# Reading a Nanobody Interface on an Iron-Sulfur Subunit

One lysine stands out on this target: a long, positively charged side chain in a loop, beside a surface made largely of cysteine, proline, glycine and histidine. The target is the ubiquinol-cytochrome c reductase iron-sulfur subunit from Alphaproteobacteria, possibly one domain of it. This protein carries an iron-sulfur cluster that passes electrons along the respiratory chain. The binder is a nanobody, a single antibody domain that grips with three loops, CDR1 to CDR3.

All structures and binding outcomes here come from computation, not from experiments.

Target sequence: MWRGKPVFIRNRTKDEIEAARKVDVATLPGGANSADDKRVKKDHENFLVLVGICTHLGCIPKGQSMNDAKGDFGGWFCPCHGSHYDTSGRIRKGPAPRDLEVPPYEFVSATKIKIG
Starting nanobody: QVQLVESGGGLVQAGGSLRLSCAASGSPISRYATGWYRQAPGKQRDFLAVITIGGSTYYADSVKGRFTISRDNAKNTAYLQMNSLKVEDTAVYYCAAFDARHPLIEYWGQGTQVTVSS

Predicted complex (target, then binder):
């Protein structure tokens, strides 16, 4: 939890990273700011860190557990109104107006992060 | 705030059908997204289906085409119609409700056993 909000961390496969990087960001609501390389750390591109709050009306997206809903784009699915987020946490379908937020964070070791 | 009670489970032969009910009390079911999950012994709980507040639906690939989620707001009840049942569908089935106004709180029923025999 960060400031009372859940934080999602996914150790992405190479296929998930490649899929995220092939998306034409000009077609996305966030434009250039939605580029995958702006949403992860350069030397830790497999780790995606997100604030787990749907940008529509604040429900908790599903997709953290292996056996939960991931939506049509392999990322997260918000059950309240049907927003689908991709493997970079970007809004791809449904009513949410923005991508899932990337919080401020840093790696303190190869496998440890400090959020805030 | 909302209480959920599942019913309609039981013993059924493979290839058969069963309809589960999730009766809500204490709050209108229309206020919530409603999902169905299941858990077999020794396994993690699996997502099956959800109906959003607005009424759209989303299914796990493993049940798409065989299971149908629906909601009857007048009866304050959600349903899971399960067709073409397999032994692998044997599990305790749970309904859950999700509320945008209290997003960190999930409401869960007690579960109903479904057993599919060959």
């Amino acid at each position: 939890m960060w400031r009372g909000k859940p934080v999602f961390i996914r150790n992405r496969t190479k296929d998930e990273i490649e899929a995220a990087r092939k998306v034409d960001v000009a077609t996305l609501p966030g434009g250039a700011n939605s580029a995958d390389d702006k949403r992860v750390k350069k030397d830790h591109e497999n780790f995606l860190v997100l604030v787990g709050i749907c940008t529509h009306l604040g429900c908790i997206p599903k997709g953290q557990s292996m056996n939960d809903a991931k939506g049509d784009f392999g990322g997260w699915f918000c059950p309240c109104h049907g927003s689908h987020y991709d493997t970079s946490g970007r809004i791809r379908k449904g009513p949410a107006p923005r991508d899932l937020e990337v919080p401020p964070y840093e790696f303190v070791s190869a496998t440890k992060i400090k959020i805030g | 705030q909302v209480q959920l009670v599942e019913s309609g489970g039981g013993l059924v032969q493979a290839g058969g059908s069963l309809r589960l009910s999730c009766a809500a009390s204490g709050s209108p079911i229309s206020r919530y997204a409603t999902g169905w999950y299941r858990q077999a012994p020794g396994k993690q709980r699996d997502f099956l289906a959800v109906i959003t507040i607005g009424g759209s639906t989303y299914y796990a690939d493993s049940v798409k085409g065989r299971f149908t989620i629906s909601r009857d707001n007048a009866k304050n009840t959600a349903y899971l119609q399960m067709n073409s049942l397999k032994v692998e569908d044997t599990a305790v089935y749970y309904c859950a409700a999700f509320d945008a106004r209290h997003p960190l709180i999930e409401y869960w029923g007690q579960g109903t056993q479904v057993t599919v025999s060959s």

Numbering runs sequentially along each chain, so it differs from standard antibody schemes. The lysine is the target's Lys62, and in the starting model the binder's Glu106 forms a salt bridge with it. The binder's CDR2 lies along the target's Phe77 to His81, CDR3 reaches the loop around Cys59 and Ile60, and framework residues meet Asn67 and Asp68. Each variant below is compared with the incumbent, the best design so far.

## 1. I53V

Choose one label for I53V, in the binder's CDR2: beneficial, detrimental or neutral?

Detrimental: predicted binding is worse, and the starting design stays the incumbent. Ile53 shares a backbone-to-backbone hydrogen bond with the target's Cys80 and packs against Cys80 and His81. Val53 keeps the hydrogen bond but loses the packing, probably because its side chain is shorter.

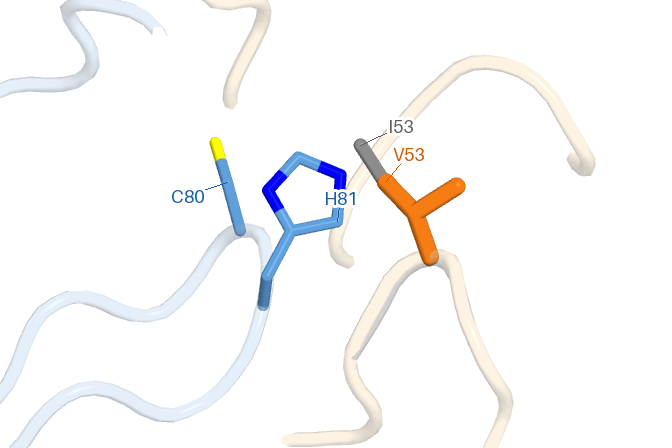
Close-up of I53V, with the old side chain gray, the new one orange and the target's Cys80 and His81 blue. Only one of the repeated predictions is pictured each time, with dashes for its possible hydrogen bonds; the text follows the consensus of the predictions, so the two can differ.

## 2. F98S

How does predicted affinity change with F98S, in the binder's CDR3?

It falls by a large margin, so the incumbent is unchanged. Phe98 rests against the target's Lys62 and Pro79. With Ser98 the model offers no pose it trusts, so no new contacts can be read. A likely reason is that serine is too small and polar to replace the broad aromatic ring.

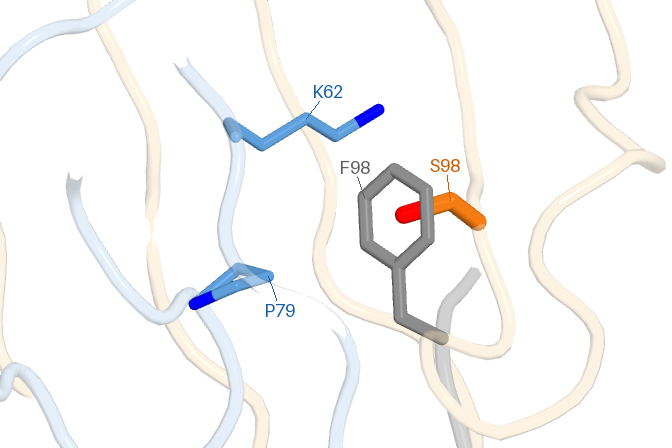
Close-up of F98S, with the target's Lys62 and Pro79.

## 3. E106S

After the E106S substitution in CDR3, does predicted binding to the target go down?

Yes, and steeply; the incumbent stays. Glu106 is the binder's partner for the target's Lys62, joined to it by a salt bridge. Serine carries no charge and cannot form one, which plausibly explains why the variant has no reliable predicted pose.

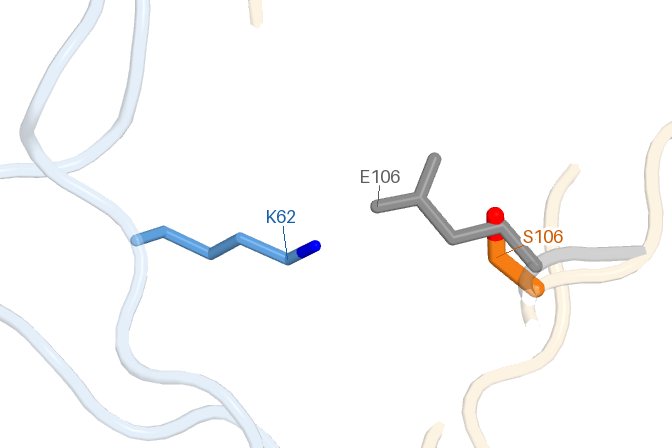
Close-up of E106S, the variant laid onto the earlier design's pose, with the target's Lys62.

## 4. F98R

Is F98R, in CDR3, bad news for binding?

Yes, predicted binding suffers, and the incumbent holds its place. Arg98 gives up Phe98's packing on the target's Lys62 and Pro79. Its side chain gains a hydrogen bond to the backbone of Ile60, and nearby the binder's Tyr37 gains one to Lys62 while Ala100 packs on Cys80. The binder's Leu104 loses its contact with Pro6. The new contacts do not make up the difference, perhaps because arginine's positive charge sits close to that of Lys62.

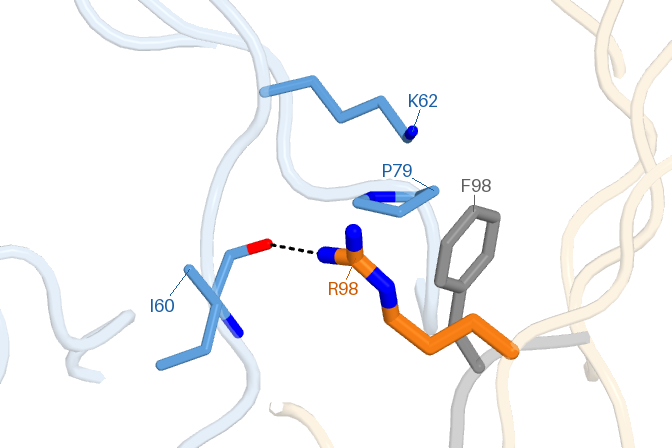
Close-up of F98R, with the target's Ile60, Lys62 and Pro79.

## 5. Y58T

Choose one label for Y58T, in the binder's CDR2: beneficial, detrimental or neutral?

Detrimental, strongly so by prediction, and the variant is dropped. Tyr58 spreads over the target's Ala69, Gly71, Phe77 and His84, and its side chain also hydrogen-bonds to the backbone of Gly71. Thr58 yields no dependable pose. Threonine lacks the aromatic ring, so it probably cannot cover the same surface.

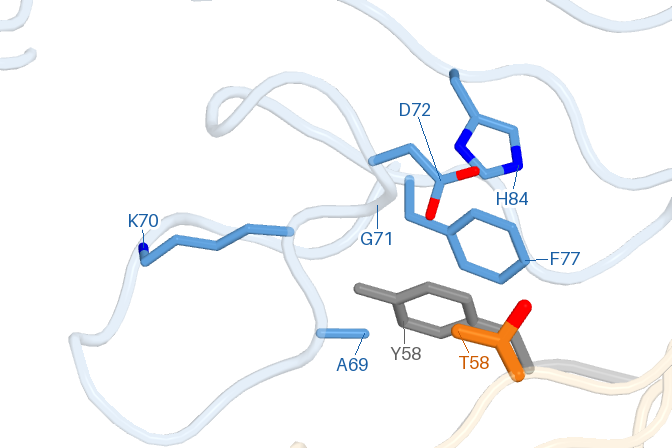
Close-up of Y58T, with the target's Ala69, Lys70, Gly71, Asp72, Phe77 and His84.

## 6. I53G

How does predicted affinity change with I53G, in CDR2?

It falls far below the incumbent, which remains in place. Ile53 packs on the target's Cys80 and His81 as well as bonding to Cys80 through its backbone. Glycine has no side chain to pack with, a likely reason that the model finds no convincing pose here, whereas I53V still has one.

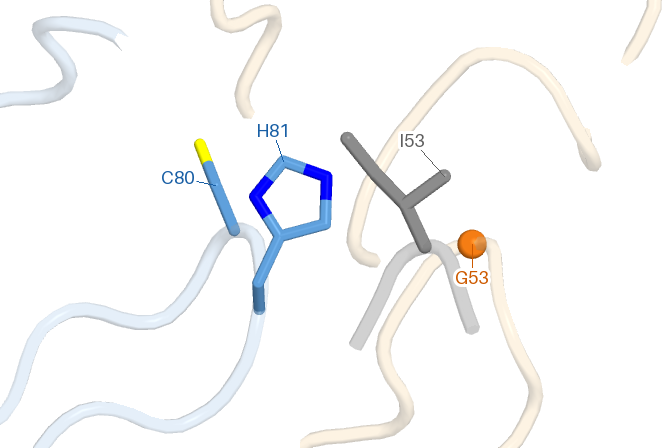
Close-up of I53G, with the target's Cys80 and His81.

## 7. V50I

After the V50I substitution in CDR2, does predicted binding to the target go down?

Yes, by a large margin, and the incumbent stays. Val50 packs against the target's Phe77 and Pro79. Isoleucine is just as greasy but slightly larger, and the variant's pose cannot be trusted. A tight fit around this position would explain the result, though without a reliable pose that remains a guess.

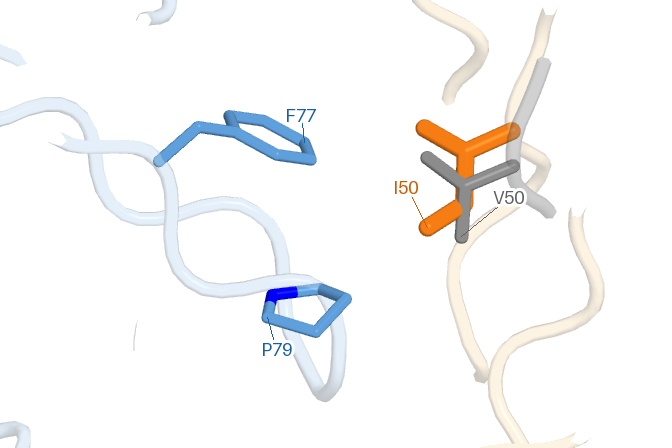
Close-up of V50I, with the target's Phe77 and Pro79.

## 8. P103N

Is P103N, in CDR3, bad news for binding?

No, it is neutral news: predicted binding is about level, and the incumbent is kept. Pro103 packs on the target's Cys59 and Ile60. Asn103 still packs on Ile60, loses Cys59, and gains a side-chain hydrogen bond to the backbone of Gly58. The binder's Tyr37 also comes to pack on Asp68. The polar gain may roughly offset the lost packing.

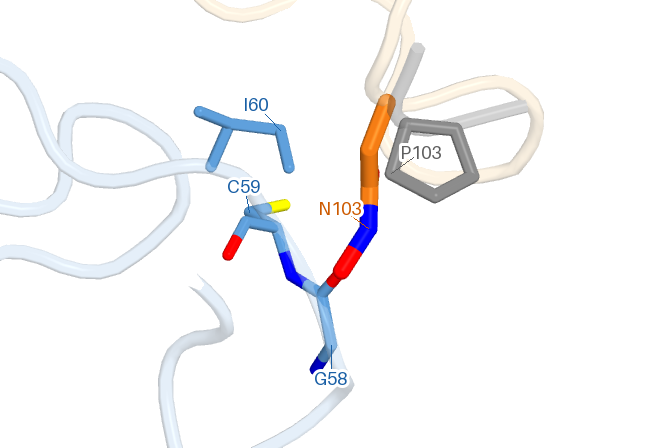
Close-up of P103N, with the target's Gly58, Cys59 and Ile60.

## 9. E106Q

Choose one label for E106Q, in CDR3: beneficial, detrimental or neutral?

Detrimental, with predicted binding far worse; the incumbent is unchanged. Glutamine is close to glutamate in size but has no negative charge, so the salt bridge to the target's Lys62 is no longer possible. The variant has no trustworthy pose. As with E106S, the missing charge is the likeliest reason.

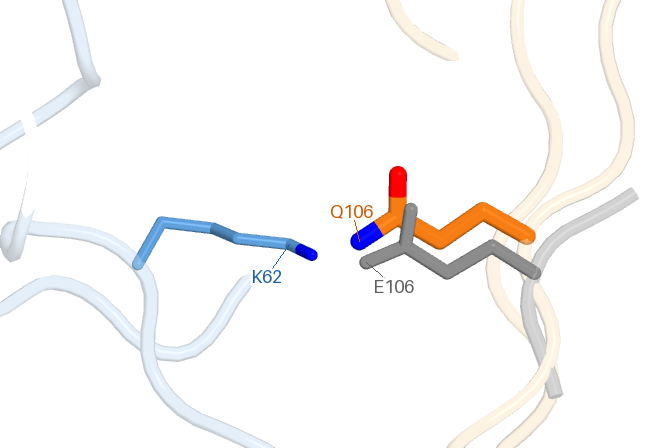
Close-up of E106Q, with the target's Lys62.

## 10. D99T

How does predicted affinity change with D99T, in CDR3?

It rises, and this variant becomes the incumbent. Asp99 only brushes the target's Cys59, and Thr99 has no lasting contact at all, but the whole pose shifts. In CDR2, Thr52 gains packing on the target's Phe77, while Ile53 and Gly54 gain backbone-to-backbone hydrogen bonds with Pro79 and Cys80 respectively. In exchange, the binder's Tyr37 loses its hydrogen bond to Asp68, and Gln44 and Asp46 lose theirs to Asn67. The contacts do not clearly show why the balance is favorable.

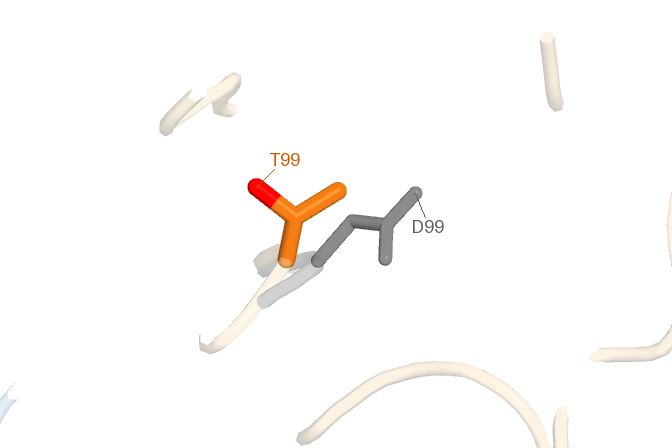
Close-up of D99T, the old binder laid onto the new pose, with no target residue close enough to be drawn.

## 11. A100D

After the A100D substitution in CDR3, does predicted binding to the target go down?

Yes, sharply, so the D99T design remains the incumbent. Ala100 packs on the target's Cys59 and shares a backbone-to-backbone hydrogen bond with Ile60. The model cannot place the Asp100 variant with confidence. Aspartate is larger and charged, and may not suit the space that alanine occupies in this pose.

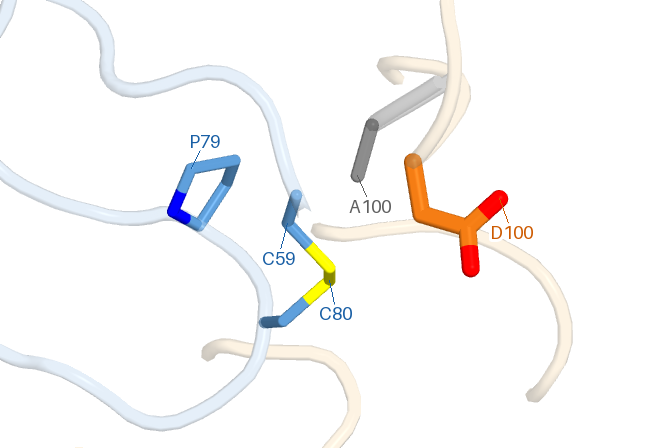
Close-up of A100D, the variant laid onto the earlier design's pose, with the target's Cys59, Pro79 and Cys80.

## 12. F98W

Is F98W, in CDR3, bad news for binding?

No, good news: predicted binding rises, and the variant becomes the incumbent. Since the shift in pose that came with D99T, Phe98 has only grazed the target's Lys62. Trp98 packs on both Lys62 and Pro79, plausibly because its aromatic surface is larger. The pose moves again: the binder's Tyr37 regains its hydrogen bond to Asp68 and packs there, and Gln44 regains its bond to Asn67. Thr52 loses packing on Phe77 and Pro79, and Ile53 its backbone bond with Pro79.

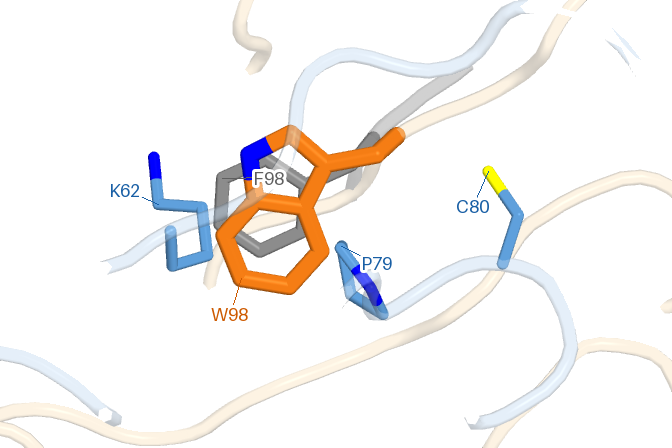
Close-up of F98W, the old binder laid onto the new pose, with the target's Lys62, Pro79 and Cys80.

## 13. W98Q

Choose one label for W98Q, in CDR3: beneficial, detrimental or neutral?

Detrimental: predicted binding is worse, and Trp98 stays. Gln98 still packs on the target's Pro79 and its side chain hydrogen-bonds to the backbone of Ile60, but the packing on Lys62 is gone. The binder's Thr52 gains Pro79, while Tyr37 loses both its contacts with Asp68. Glutamine's lack of an aromatic ring probably matters most.

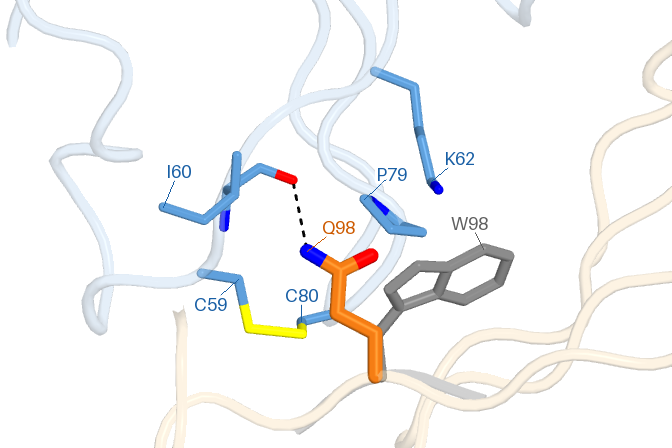
Close-up of W98Q, with the target's Cys59, Ile60, Lys62, Pro79 and Cys80.

## 14. E106I

How does predicted affinity change with E106I, in CDR3?

It falls steeply, and the incumbent is unchanged. Glu106 holds the target's Lys62 in a salt bridge. Isoleucine brings bulk but no charge, and the prediction settles on no credible pose. An uncharged, greasy side chain is likely a poor partner for a lysine.

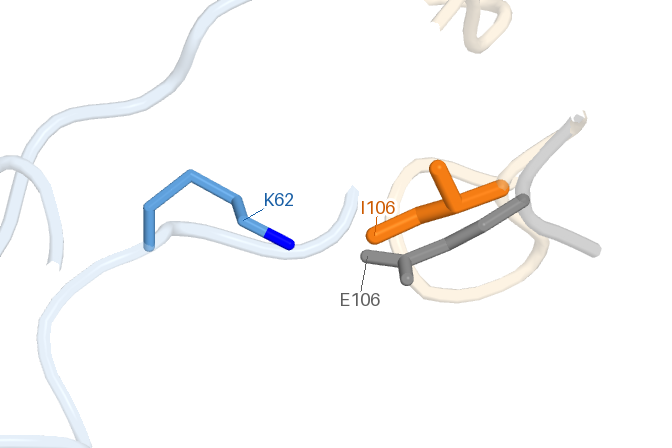
Close-up of E106I, the variant laid onto the earlier design's pose, with the target's Lys62.

## 15. A100D

After the A100D substitution in the Trp98 design, does predicted binding to the target go down?

No, it goes up instead, and the variant becomes the incumbent. Ala100 now packs on the target's Leu57; Asp100 keeps that contact and adds His81. The binder's Pro103 also gains packing on Gly58 and Cys59. The same substitution fares badly before F98W, so its value seems to depend on the surrounding pose, perhaps because the larger side chain now has room.

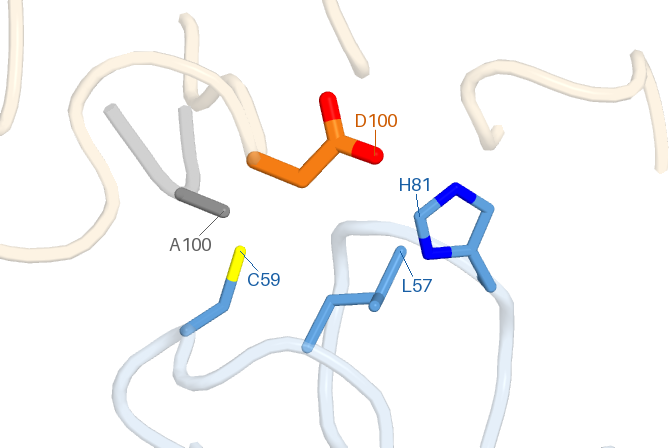
Close-up of A100D in the Trp98 design, with the target's Leu57, Cys59 and His81.

## 16. T34I

Is T34I, in the binder's CDR1, bad news for binding?

No, it is neutral news: predicted binding is about the same, and the incumbent stays. Neither Thr34 nor Ile34 keeps a steady contact with the target, which fits the small effect.

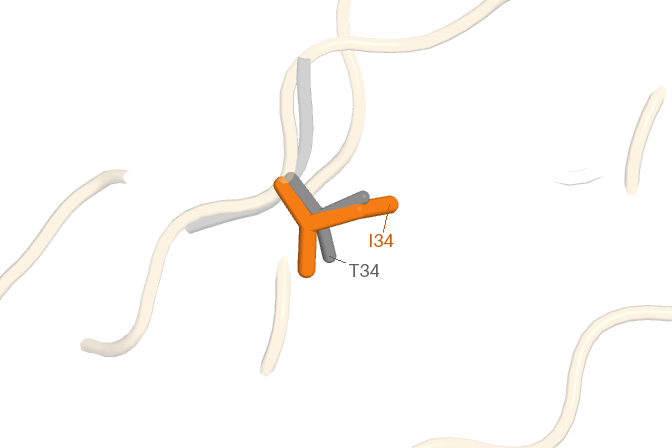
Close-up of T34I, with no target residue close enough to be drawn.

## 17. I53H

Choose one label for I53H, in CDR2: beneficial, detrimental or neutral?

Detrimental: predicted binding is worse, and Ile53 is retained. His53 keeps the backbone-to-backbone hydrogen bond with the target's Cys80 but loses the packing on Cys80 and His81. Elsewhere, the binder's Ala33 trades Pro79 for Cys80, and Pro103 loses Cys59. Histidine's more polar ring is probably a poor stand-in for isoleucine's greasy side chain.

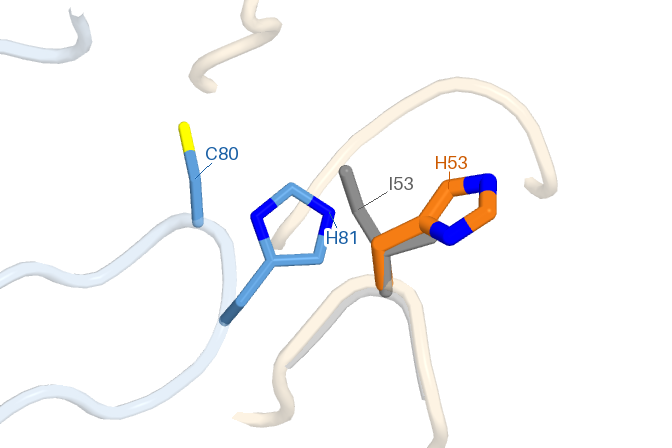
Close-up of I53H, with the target's Cys80 and His81.

## 18. T52Y

How does predicted affinity change with T52Y, in CDR2?

It falls by a large margin, and the incumbent remains. Thr52 packs on the target's Cys80 and His81. Tyrosine is much bulkier, and the model reaches no firm pose for it, so crowding is a reasonable inference but not something the prediction shows.

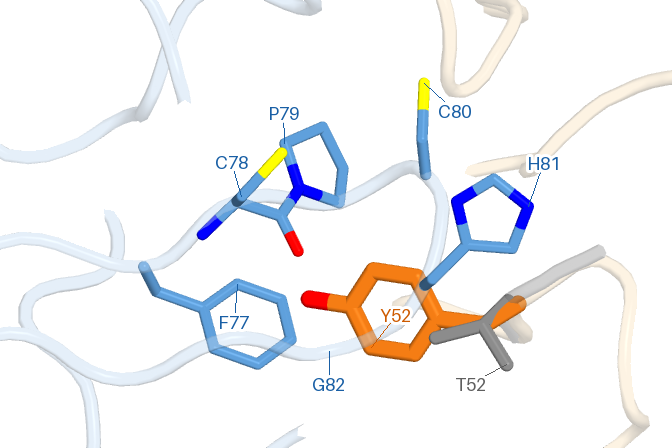
Close-up of T52Y, the variant laid onto the earlier design's pose, with the target's Phe77, Cys78, Pro79, Cys80, His81 and Gly82.

## 19. L104Q

After the L104Q substitution in CDR3, does predicted binding to the target go down?

Yes, far down, so the incumbent stands. Leu104 packs on the target's Ile60. Gln104 loses that packing and gains a hydrogen bond from its own backbone to Lys62, while the binder's Ala33 loses Pro79. Swapping a greasy side chain for a polar one beside Ile60 is the likely cost.

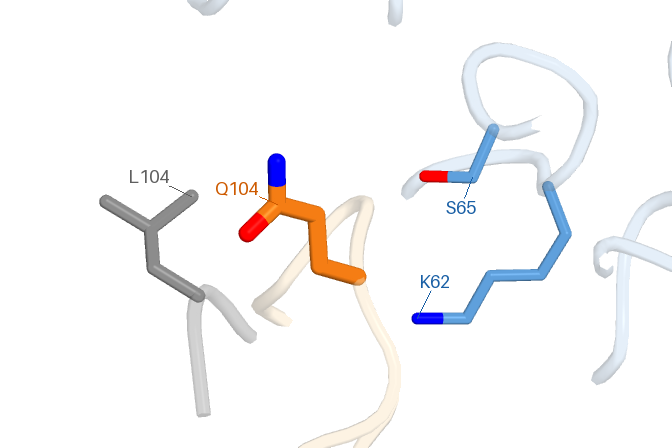
Close-up of L104Q, the old binder laid onto the new pose, with the target's Lys62 and Ser65.

## What this target wants from a binder

The overall best is the incumbent from A100D in the Trp98 design. It carries D99T, F98W and A100D, and is predicted to bind far better than the starting nanobody.

Final nanobody: QVQLVESGGGLVQAGGSLRLSCAASGSPISRYATGWYRQAPGKQRDFLAVITIGGSTYYADSVKGRFTISRDNAKNTAYLQMNSLKVEDTAVYYCAAWTDRHPLIEYWGQGTQVTVSS

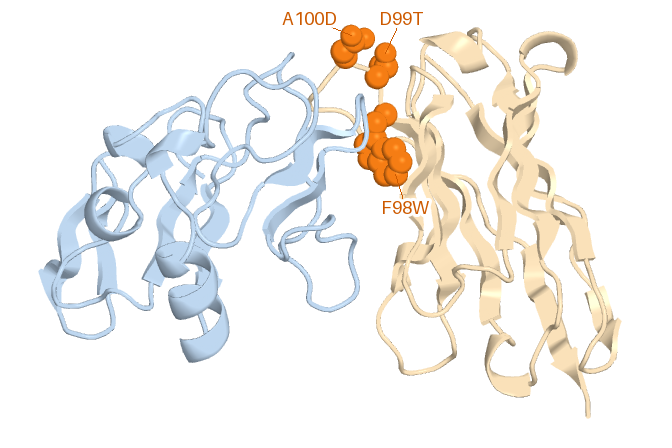
The whole final complex, with the target pale blue, the binder pale orange and the side chains that differ from the start shown as orange spheres.

The predictions favor a negative charge at binder position 106, facing the target's Lys62: serine, glutamine and isoleucine all fare far worse than glutamate. Position 98 favors a large aromatic side chain near Lys62 and Pro79. Tryptophan is preferred to phenylalanine in the one pose where they are compared, while serine, arginine and glutamine all lose ground.

In CDR2, position 53 wants isoleucine's greasy bulk against Cys80 and His81, since the backbone hydrogen bond alone does not rescue valine or histidine. Position 58 favors tyrosine over threonine. Positions 50 and 52 seem to want their modest valine and threonine, and larger side chains there are best avoided. In CDR3, leucine at 104 suits Ile60 better than glutamine does.

Other lessons are less certain. Threonine beats aspartate at 99 without a clear contact to explain it. Aspartate at 100 helps only once Trp98 is present, so a substitution that fails in one pose may deserve another look in a new one. Position 103 tolerates proline or asparagine, and position 34 appears to matter little. The framework contacts with Asn67 and Asp68 are never varied directly, so their importance remains open.